# Side-chain replacements in a nanobody against a HicB-like antitoxin

Target, the HicB-like antitoxin domain-containing protein of Vagococcus: MVVEYVALFKKKEDQYIVSFPDIPDPTTEGESLESAKLNAIECLKFSLSSEKKLPKSSEMDTLEGKYHQYILSLIQVEL

Starting nanobody: QVQLQESGGGLVEAGGSLRLSCLGSGLTSSIYLMGWFRQAPGKEREFVASIRGDDGSTNYADSVKGRFTISRDNAKNTVYLQMSSLKPEDTAVYYCAGKPRGRPDVWGQGTQVTVSS

In silico complex, binder last:
């Protein structure tokens, strides 16, 4: 089963910090946007492993309107 | 700051048992979810089992349900994976992972498990 959630990327110093608006407490990082995206995939898989019911995913357009200062990307994972 | 170290991997015959340990060091009290993943050659790393820090509830991949048990000893800062009824397809590098609050996931270096037929 493939699920998807929007990740927020914020550059701080020499890395990108990743968080997910729809999922509590998951954060990760990467030295590049590419590595941060790969880490986001694993971070999401780990976070969802503890969920009995999958959180509702927000629409990209809604989050873009709320998080103007972030880079947004749709992260897909197979469960 | 948080570091994880796996141990207990090795060679075992099909049908056998093996217990993996994951020793945490550093600021481990902030970890709210611990888990095991595995990666066979040429495959993506896949989820195996997790245990929550708050209530100890567990979750397992379907492929290991009934054969593997995750458990935890808070006094030793150690998480265990008890593997039984092992199959050749369980052959992989097994990784311990943890989720500290407000910080990125932490991964161990991995321990090899090889199941011979």
């Amino acid at each position: 089963m493939v699920v998807e959630y929007v990740a927020l990327f914020k550059k701080k110093e020499d890395q990108y910090i990743v968080s997910f608006p729809d999922i509590p407490d998951p954060t990760t990082e990467g030295e590049s946007l590419e590595s941060a995206k790969l880490n986001a995939i694993e971070c999401l898989k780990f976070s969802l492993s503890s969920e009995k019911k999958l959180p509702k995913s927000s629409e990209m357009d809604t989050l873009e309107g709320k998080y103007h200062q972030y880079i947004l990307s749709l992260i897909q994972v197979e469960l | 700051q948080v570091q994880l170290q796996e141990s207990g991997g090795g060679l075992v015959e099909a049908g056998g048992s093996l217990r993996l340990s994951c020793l945490g060091s550093g600021l481990t009290s902030s970890i709210y979810l611990m888990g095991w993943f595995r990666q066979a050659p040429g495959k993506e790393r896949e989820f195996v089992a997790s245990i929550r820090g708050d209530d100890g509830s567990t979750n397992y991949a379907d492929s290991v349900k009934g054969r593997f048990t995750i458990s935890r000893d808070n006094a030793k800062n150690t998480v265990y994976l008890q593997m039984s009824s092992l199959k050749p397809e369980d052959t992989a590098v097994y990784y311990c992972a943890g989720k500290p609050r407000g910080r990125p996931d932490v991964w161990g270096q991995g321990t090899q498990v090889t199941v011979s037929s």

The site comprised a helical stretch of the target from Asn39 to Ser50, the loop residues Glu51 and Lys52, a loop and strand from Asp25 to Glu29, and Glu78. Numbering is sequential along each chain, not by an antibody scheme. All structures and binding changes were predicted by computation, not observed. Each round altered the binder and was compared with the reference, the best design up to that point.

## Round 1: alanine in place of Lys99

Lys99, in CDR3, lay against target Phe46 and Ser47 and hydrogen-bonded to Ser47 and the Cys43 backbone. Carrying alanine, the binder was essentially unchanged in predicted binding, and the reference stood. Ala99 kept only the Phe46 contact, suggesting that the lysine's hydrogen bonds brought little net benefit.

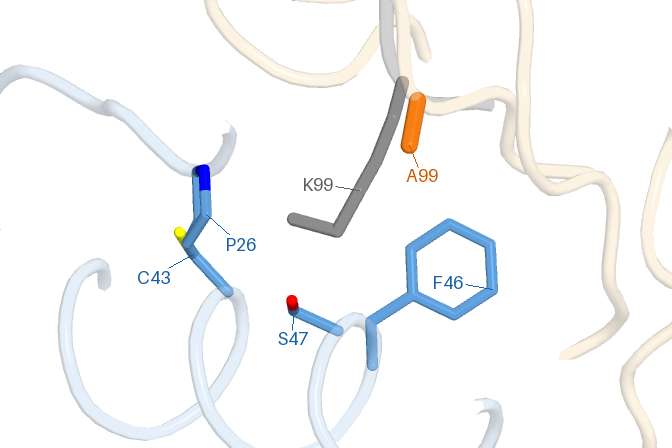
Alanine in place of Lys99 near target Cys43, Phe46 and Ser47, with the old side chain gray, the new one orange and target residues blue. These views use one predicted model apiece and draw its polar contacts as dashes; a bond that most other predictions lack is treated as absent in the text.

## Round 2: glutamate in place of Asp105

Asp105, in CDR3, only grazed target Thr27, Cys43 and Phe46. With glutamate, the binder was expected to bind less strongly. No reliable pose emerged; a longer acid may have been ill suited to a largely nonpolar patch beside target Glu42.

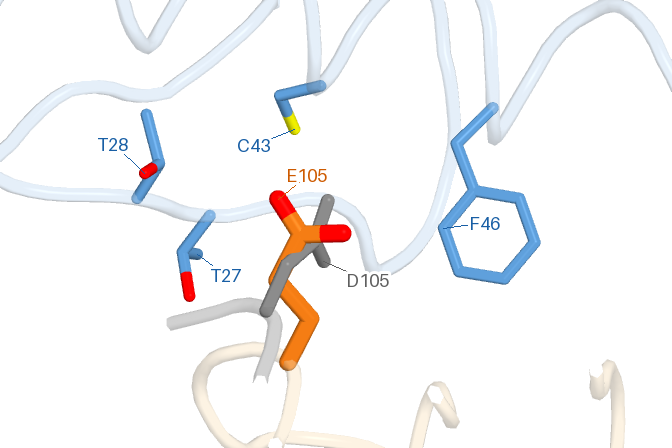
Glutamate in place of Asp105, with target Thr27, Cys43 and Phe46.

## Round 3: valine in place of Asp105

This replacement removed the charge from the same loosely engaged position. According to the model, it greatly enhanced binding, and the variant became the reference. Val105 settled against target Glu42, Cys43 and Phe46, plausibly providing nonpolar contact without the cost of burying an acid. The pose also shifted: binder Arg45 lost its salt bridge to target Glu42, while binder Arg52 gained one to target Asp25.

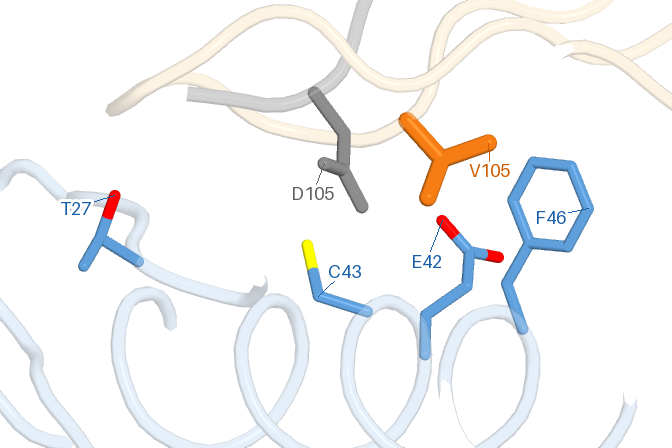
Valine in place of Asp105, with target Glu42, Cys43 and Phe46.

## Round 4: arginine in place of Tyr32, alanine in place of Arg103, asparagine in place of Val105

Tyr32, in CDR1, touched target Asp25 and hydrogen-bonded to its backbone. Arg103, in CDR3, paired with target Glu29, and Val105 held its new patch. The computed verdict was strongly unfavorable, and the binder could not be placed with confidence. Restoring polarity at position 105 was a plausible cause, although the replacements were not separated.

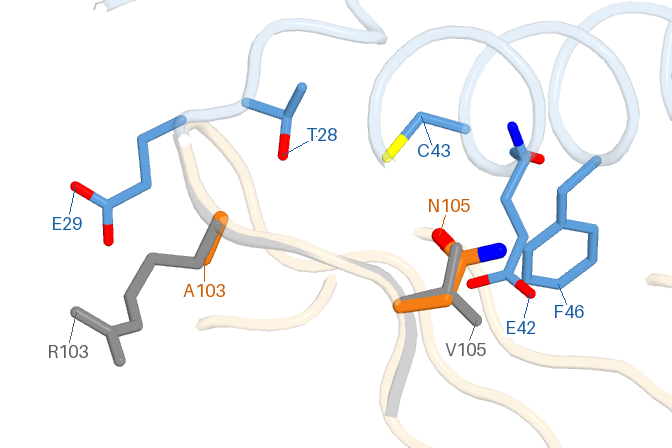
Asparagine in place of Val105 and alanine in place of Arg103, laid onto the earlier pose, with target Glu29, Glu42, Cys43 and Phe46.

## Round 5: serine in place of Gly53, leucine in place of Arg103

Gly53, in CDR2, had no steady target contact, whereas Arg103 formed a salt bridge with target Glu29. The pair was evaluated as beneficial to predicted binding, and both were carried forward. Leu103 rested on Glu29 and made a backbone hydrogen bond to target Thr28; Ser53 still had no lasting contact. The salt bridge thus appeared dispensable, though neither replacement could be credited alone.

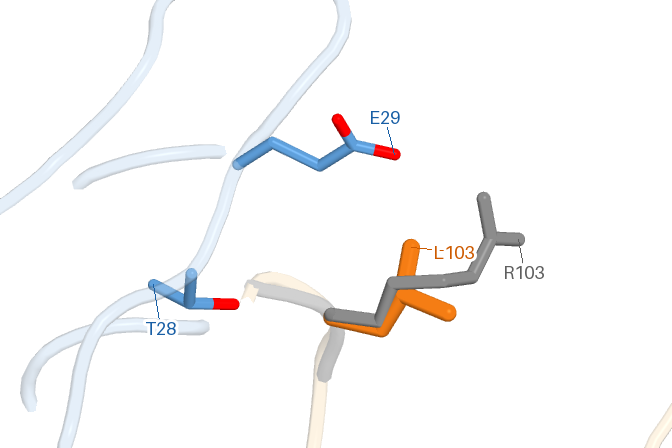
Leucine in place of Arg103, with target Thr28 and Glu29.

## Round 6: alanine in place of Leu33

Leu33, in CDR1, lay against target Phe46 and Ser50. Modelled binding with alanine was severely impaired. No dependable pose remained, probably because a methyl group could not cover the aromatic ring as leucine had.

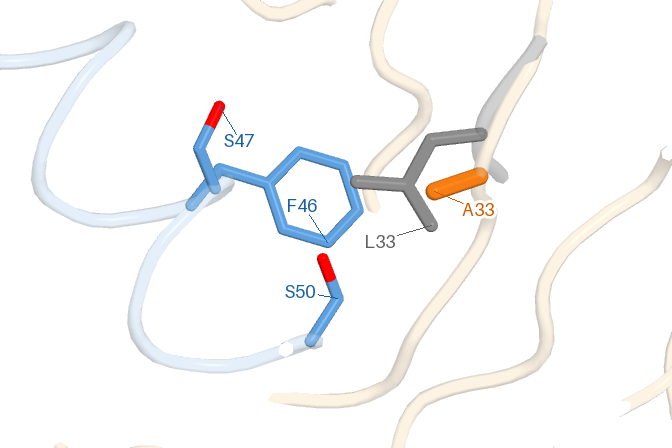
Alanine in place of Leu33, with target Phe46 and Ser50.

## Round 7: serine in place of Asn59, tyrosine in place of Arg101

Asn59, in CDR2, hydrogen-bonded to the backbone of target Ser49 and Glu51, and Arg101, in CDR3, paired with target Asp25. Carrying both replacements, the binder fell far below the reference in predicted binding. Ser59 bonded to the backbone of target Ser50 instead, and Tyr101 made no steady contact. Losing either the amide's bonds or the charge pair could have been responsible.

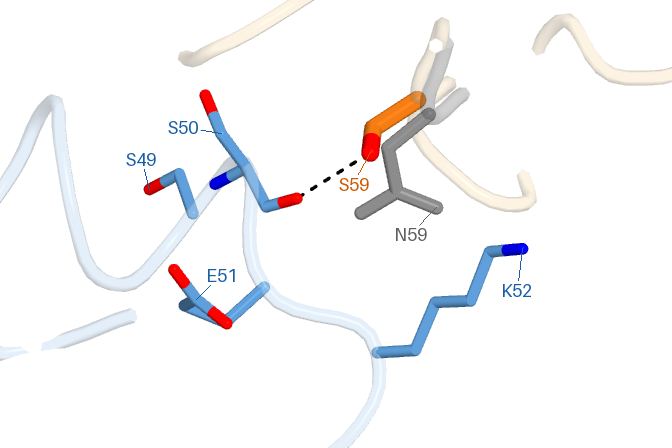
Serine in place of Asn59, with target Ser49, Ser50 and Glu51.

## Round 8: leucine in place of Gly35, threonine in place of Ser50, proline in place of Gly98

Gly35 (CDR1) and Gly98 (CDR3) brushed target Phe46, and binder Ser50 (CDR2) hydrogen-bonded to target Ser50. So edited, the binder was expected to bind much less strongly. Its placement became uncertain. All three replacements added bulk, so crowding was a reasonable explanation, as was backbone strain from proline.

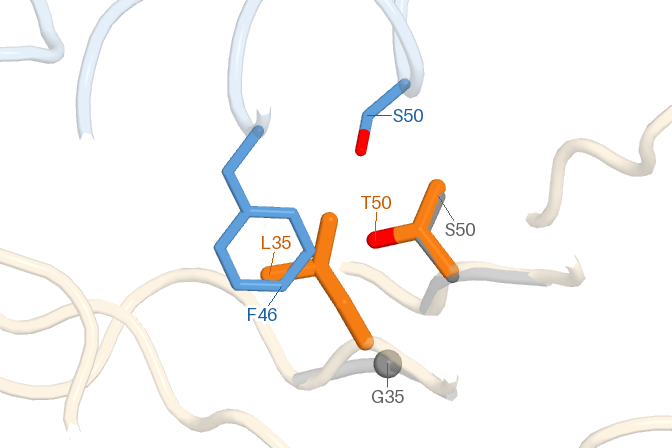
Threonine in place of Ser50 and leucine in place of Gly35, laid onto the earlier pose, with target Phe46 and Ser50.

## Round 9: leucine in place of Lys99

In the reference, Lys99 contacted target Pro26, Cys43 and Phe46 and hydrogen-bonded to the Thr27 backbone. The model indicated that leucine likely enhanced binding, and this variant became the reference. Leu99 lay against Cys43 and Phe46, while binder Val105 lost its Cys43 contact. Since alanine had been neutral earlier, the gain probably required nonpolar bulk as well as removal of the charge.

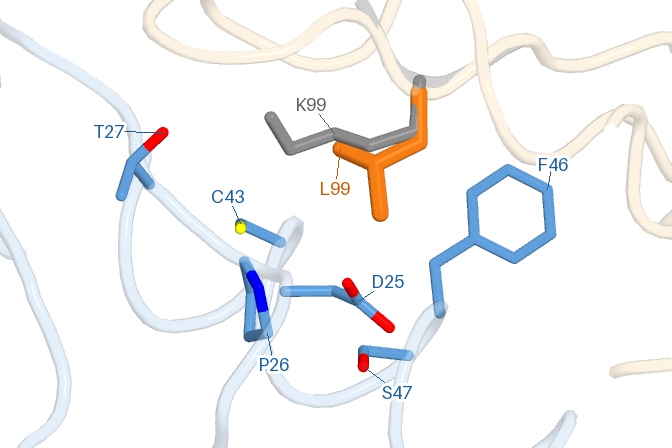
Leucine in place of Lys99, with target Pro26, Thr27, Cys43 and Phe46.

## Round 10: arginine in place of Tyr32, alanine in place of Leu103, asparagine in place of Val105

Tyr32 touched target Asp25, Leu103 engaged target Thr28 and Glu29, and Val105 met target Glu42 and Phe46. The predicted binding verdict was strongly unfavorable. As in round 4, no trustworthy pose was found, suggesting that the intervening replacements could not offset this combination.

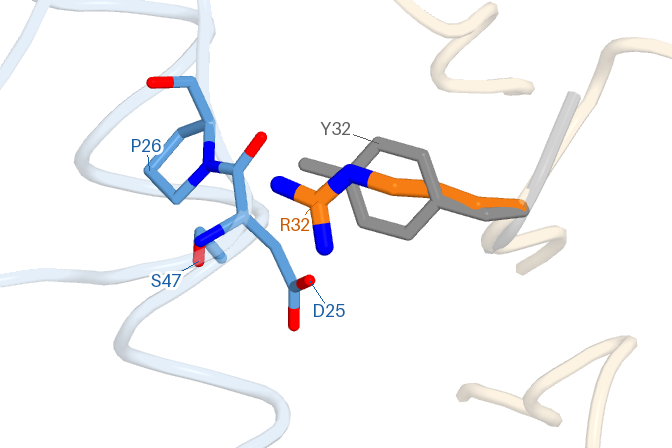
Arginine in place of Tyr32, laid onto the earlier pose, with target Asp25 and Pro26.

## Round 11: phenylalanine in place of Gly35

Gly35 made only marginal contact with target Phe46. The phenylalanine variant was computed to be highly detrimental to binding and had no well-defined pose. The glycine probably left room for the target's ring, which a second ring would have obstructed.

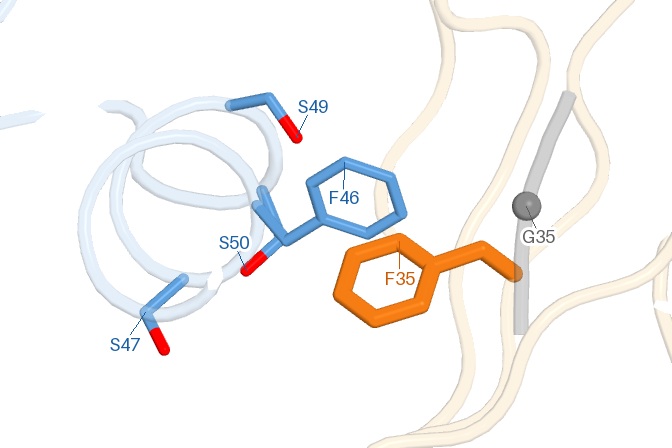
Phenylalanine in place of Gly35, with target Phe46 and Ser50.

## Round 12: leucine in place of Gly35, aspartate in place of Thr58

Gly35 bordered target Phe46, and Thr58, in CDR2, made a backbone hydrogen bond to target Lys52. Predicted binding under these replacements was greatly impaired. Leu35 reached Phe46, but binder Leu33 lost it, and the bond between the two Ser50 residues disappeared. Asp58 scarcely met Lys52 despite their opposite charges. Crowding at position 35 again fitted, though the aspartate may have contributed.

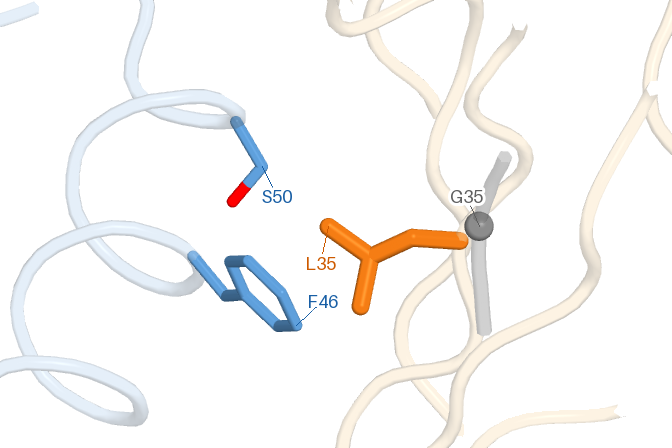
Leucine in place of Gly35, with target Phe46 and Ser50.

## Round 13: phenylalanine in place of Tyr32, isoleucine in place of Ala97, threonine in place of Leu103

Tyr32 touched target Asp25, Ala97 (CDR3) touched target Phe46, and Leu103 engaged target Thr28 and Glu29. Carrying all three, the binder was far weaker than the reference in modelled binding. Phe32 and Ile97 kept their partners, but the backbone bond at position 103 moved to target Thr27. Binder Val105 lost Phe46, and binder Thr58 lost its bond to target Lys52. The bulkier isoleucine may have displaced its neighbors, but this was not tested alone.

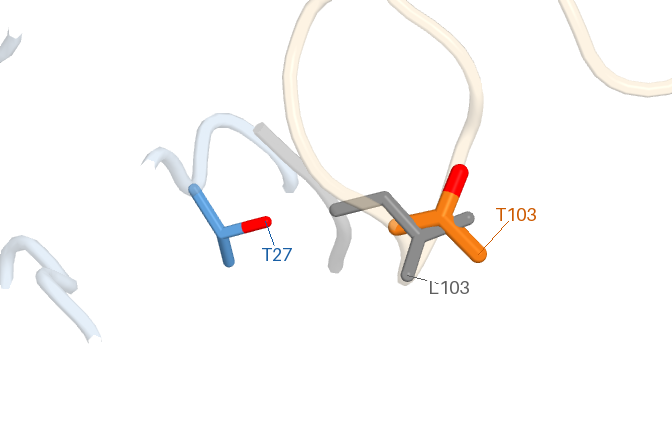
Threonine in place of Leu103 beside target Thr27, with the old binder laid onto the new pose.

## Round 14: tyrosine in place of Ser50

Binder Ser50 hydrogen-bonded to target Ser50. With tyrosine, the binder was expected to bind much less strongly. Tyr50 bonded to target Glu51 instead, and binder Thr58 lost its bond to target Lys52, suggesting that the ring was too large for this close approach.

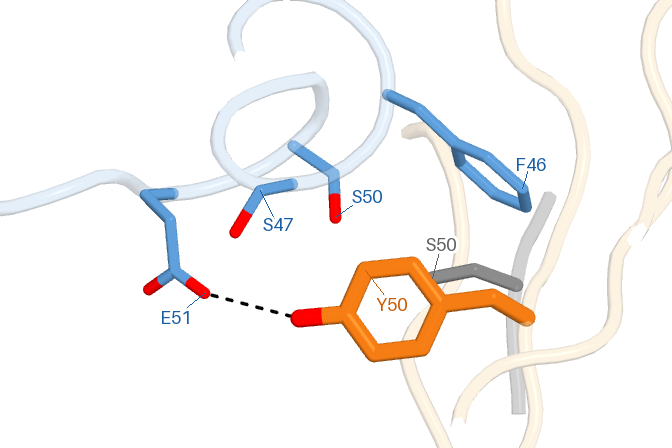
Tyrosine in place of binder Ser50, with target Ser50 and Glu51.

## Round 15: tyrosine in place of Arg52, tryptophan in place of Thr58, isoleucine in place of Pro100

Arg52, in CDR2, paired with target Asp25, Thr58 bonded through its backbone to target Lys52, and Pro100, in CDR3, grazed target Thr27. By the model's account, the set likely enhanced binding, and all three entered the reference. Tyr52 lay on target Ser50 and hydrogen-bonded to target Glu51. Trp58 kept the backbone bond and added contact with Lys52, while Ile100 remained marginal. Broader aromatic contact may have outweighed the lost salt bridge, but individual contributions were unresolved.

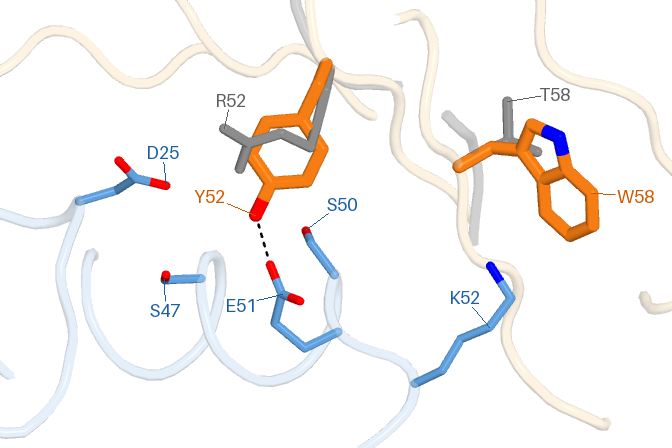
Tyrosine in place of Arg52 and tryptophan in place of Thr58, with target Asp25, Ser50, Glu51 and Lys52.

## Round 16: phenylalanine in place of Tyr52

Tyr52 touched target Ser50 and bonded to target Glu51. The computed verdict on phenylalanine was neutral, and tyrosine was retained. Phe52 kept the Ser50 contact without the hydrogen bond, implying that the hydroxyl added little.

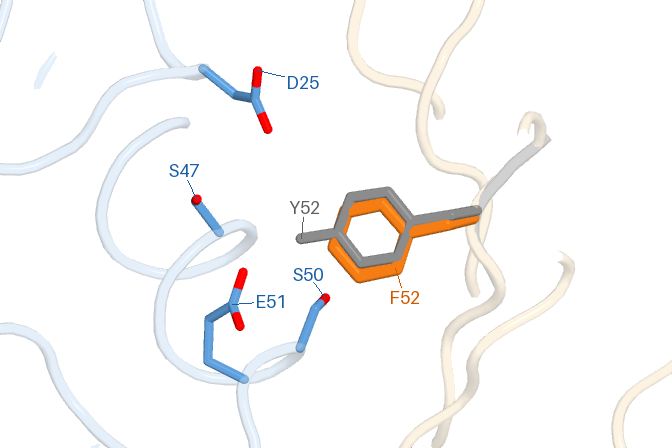
Phenylalanine in place of Tyr52, with target Ser50 and Glu51.

## Round 17: phenylalanine in place of Leu103

Leu103 now engaged the target through its backbone bond to Thr28. Phenylalanine proved inconsequential to predicted binding and was not adopted. The bond persisted, consistent with a main-chain contact that tolerated either hydrophobic side chain.

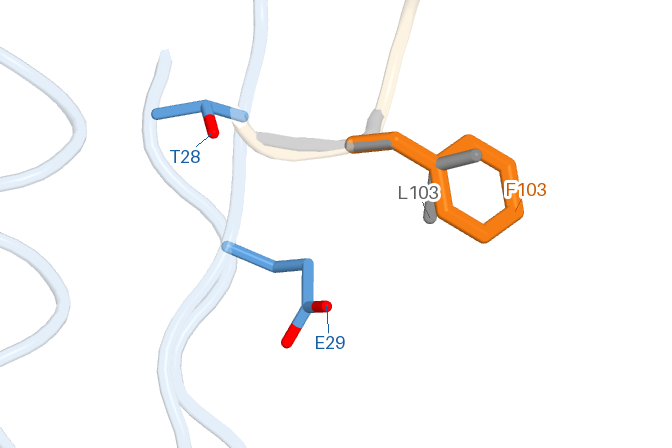
Phenylalanine in place of Leu103, with target Thr28 and Glu29.

## Round 18: tyrosine in place of Gly102

Gly102, in CDR3, made backbone hydrogen bonds to target Thr27. Modelled binding with tyrosine was preserved, and the reference stood. Tyr102 kept those bonds and added contact with target Ile17 and Thr27; why this brought no gain was unclear.

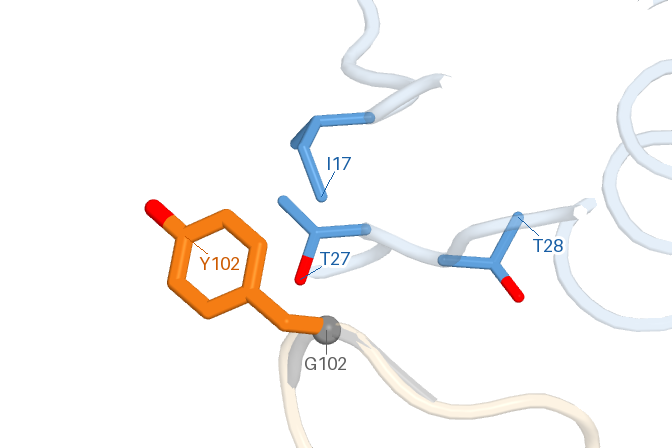
Tyrosine in place of Gly102, with target Ile17 and Thr27.

## Round 19: threonine in place of Leu99, serine in place of Gly102

Leu99 contacted target Cys43, Phe46 and Ser47, and Gly102 bonded to target Thr27. Carrying both replacements, the binder was severely impaired in predicted binding. Ser102 preserved the backbone bonds, whereas Thr99 reached only Phe46. The smaller, more polar threonine was the likelier cause, although it was not isolated.

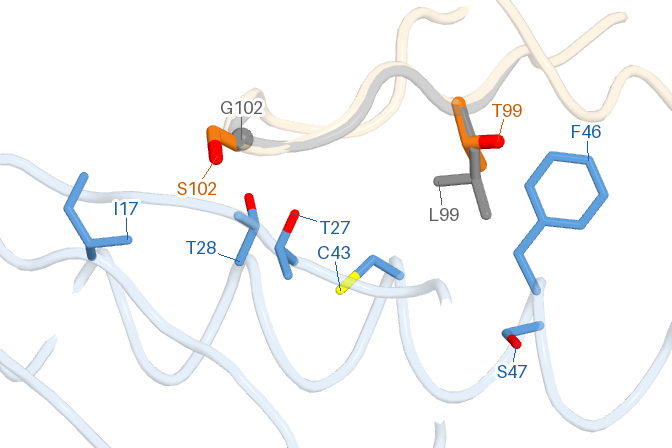
Serine in place of Gly102 and threonine in place of Leu99, with target Thr27, Cys43, Phe46 and Ser47.

## The resulting design and the target's preferences

The best design came from round 15: QVQLQESGGGLVEAGGSLRLSCLGSGLTSSIYLMGWFRQAPGKEREFVASIYSDDGSWNYADSVKGRFTISRDNAKNTVYLQMSSLKPEDTAVYYCAGLIRGLPVVWGQGTQVTVSS

It carried Tyr52, Ser53, Trp58, Leu99, Ile100, Leu103 and Val105. Its interface was modelled with confidence, and its predicted binding far exceeded that of the starting nanobody.

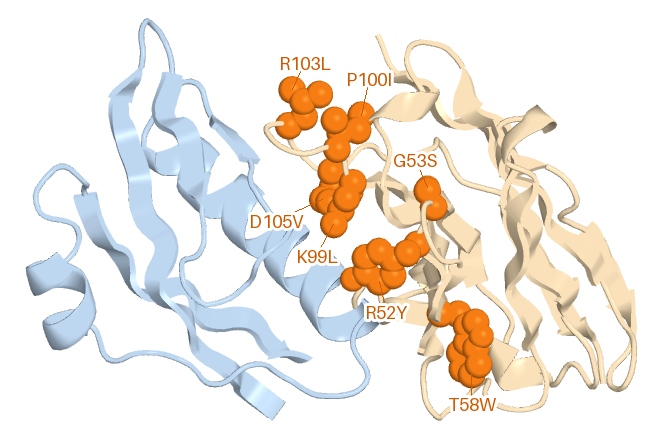
The final complex, with the target pale blue, the binder pale orange and side chains differing from the start as orange spheres.

The predictions favored a closely fitted nonpolar surface around target Cys43 and Phe46. Binder Leu33, Leu99 and Val105 had the clearest support, with framework Phe37 and Phe47 also meeting the target's ring. Small residues suited binder positions 35 and 50, and possibly 97.

Around this center, the favored design joined the backbone of binder positions 102 and 103 to target Thr27 and Thr28, with some freedom of side chain. It placed Tyr32 and Arg101 at target Asp25, and Asn59 and aromatic residues at 52 and 58 along target Ser49 to Lys52, although these choices rested mainly on combined replacements. The predictions argued against an acid at binder position 105, truncation of Leu33, and large side chains at 35 or 50.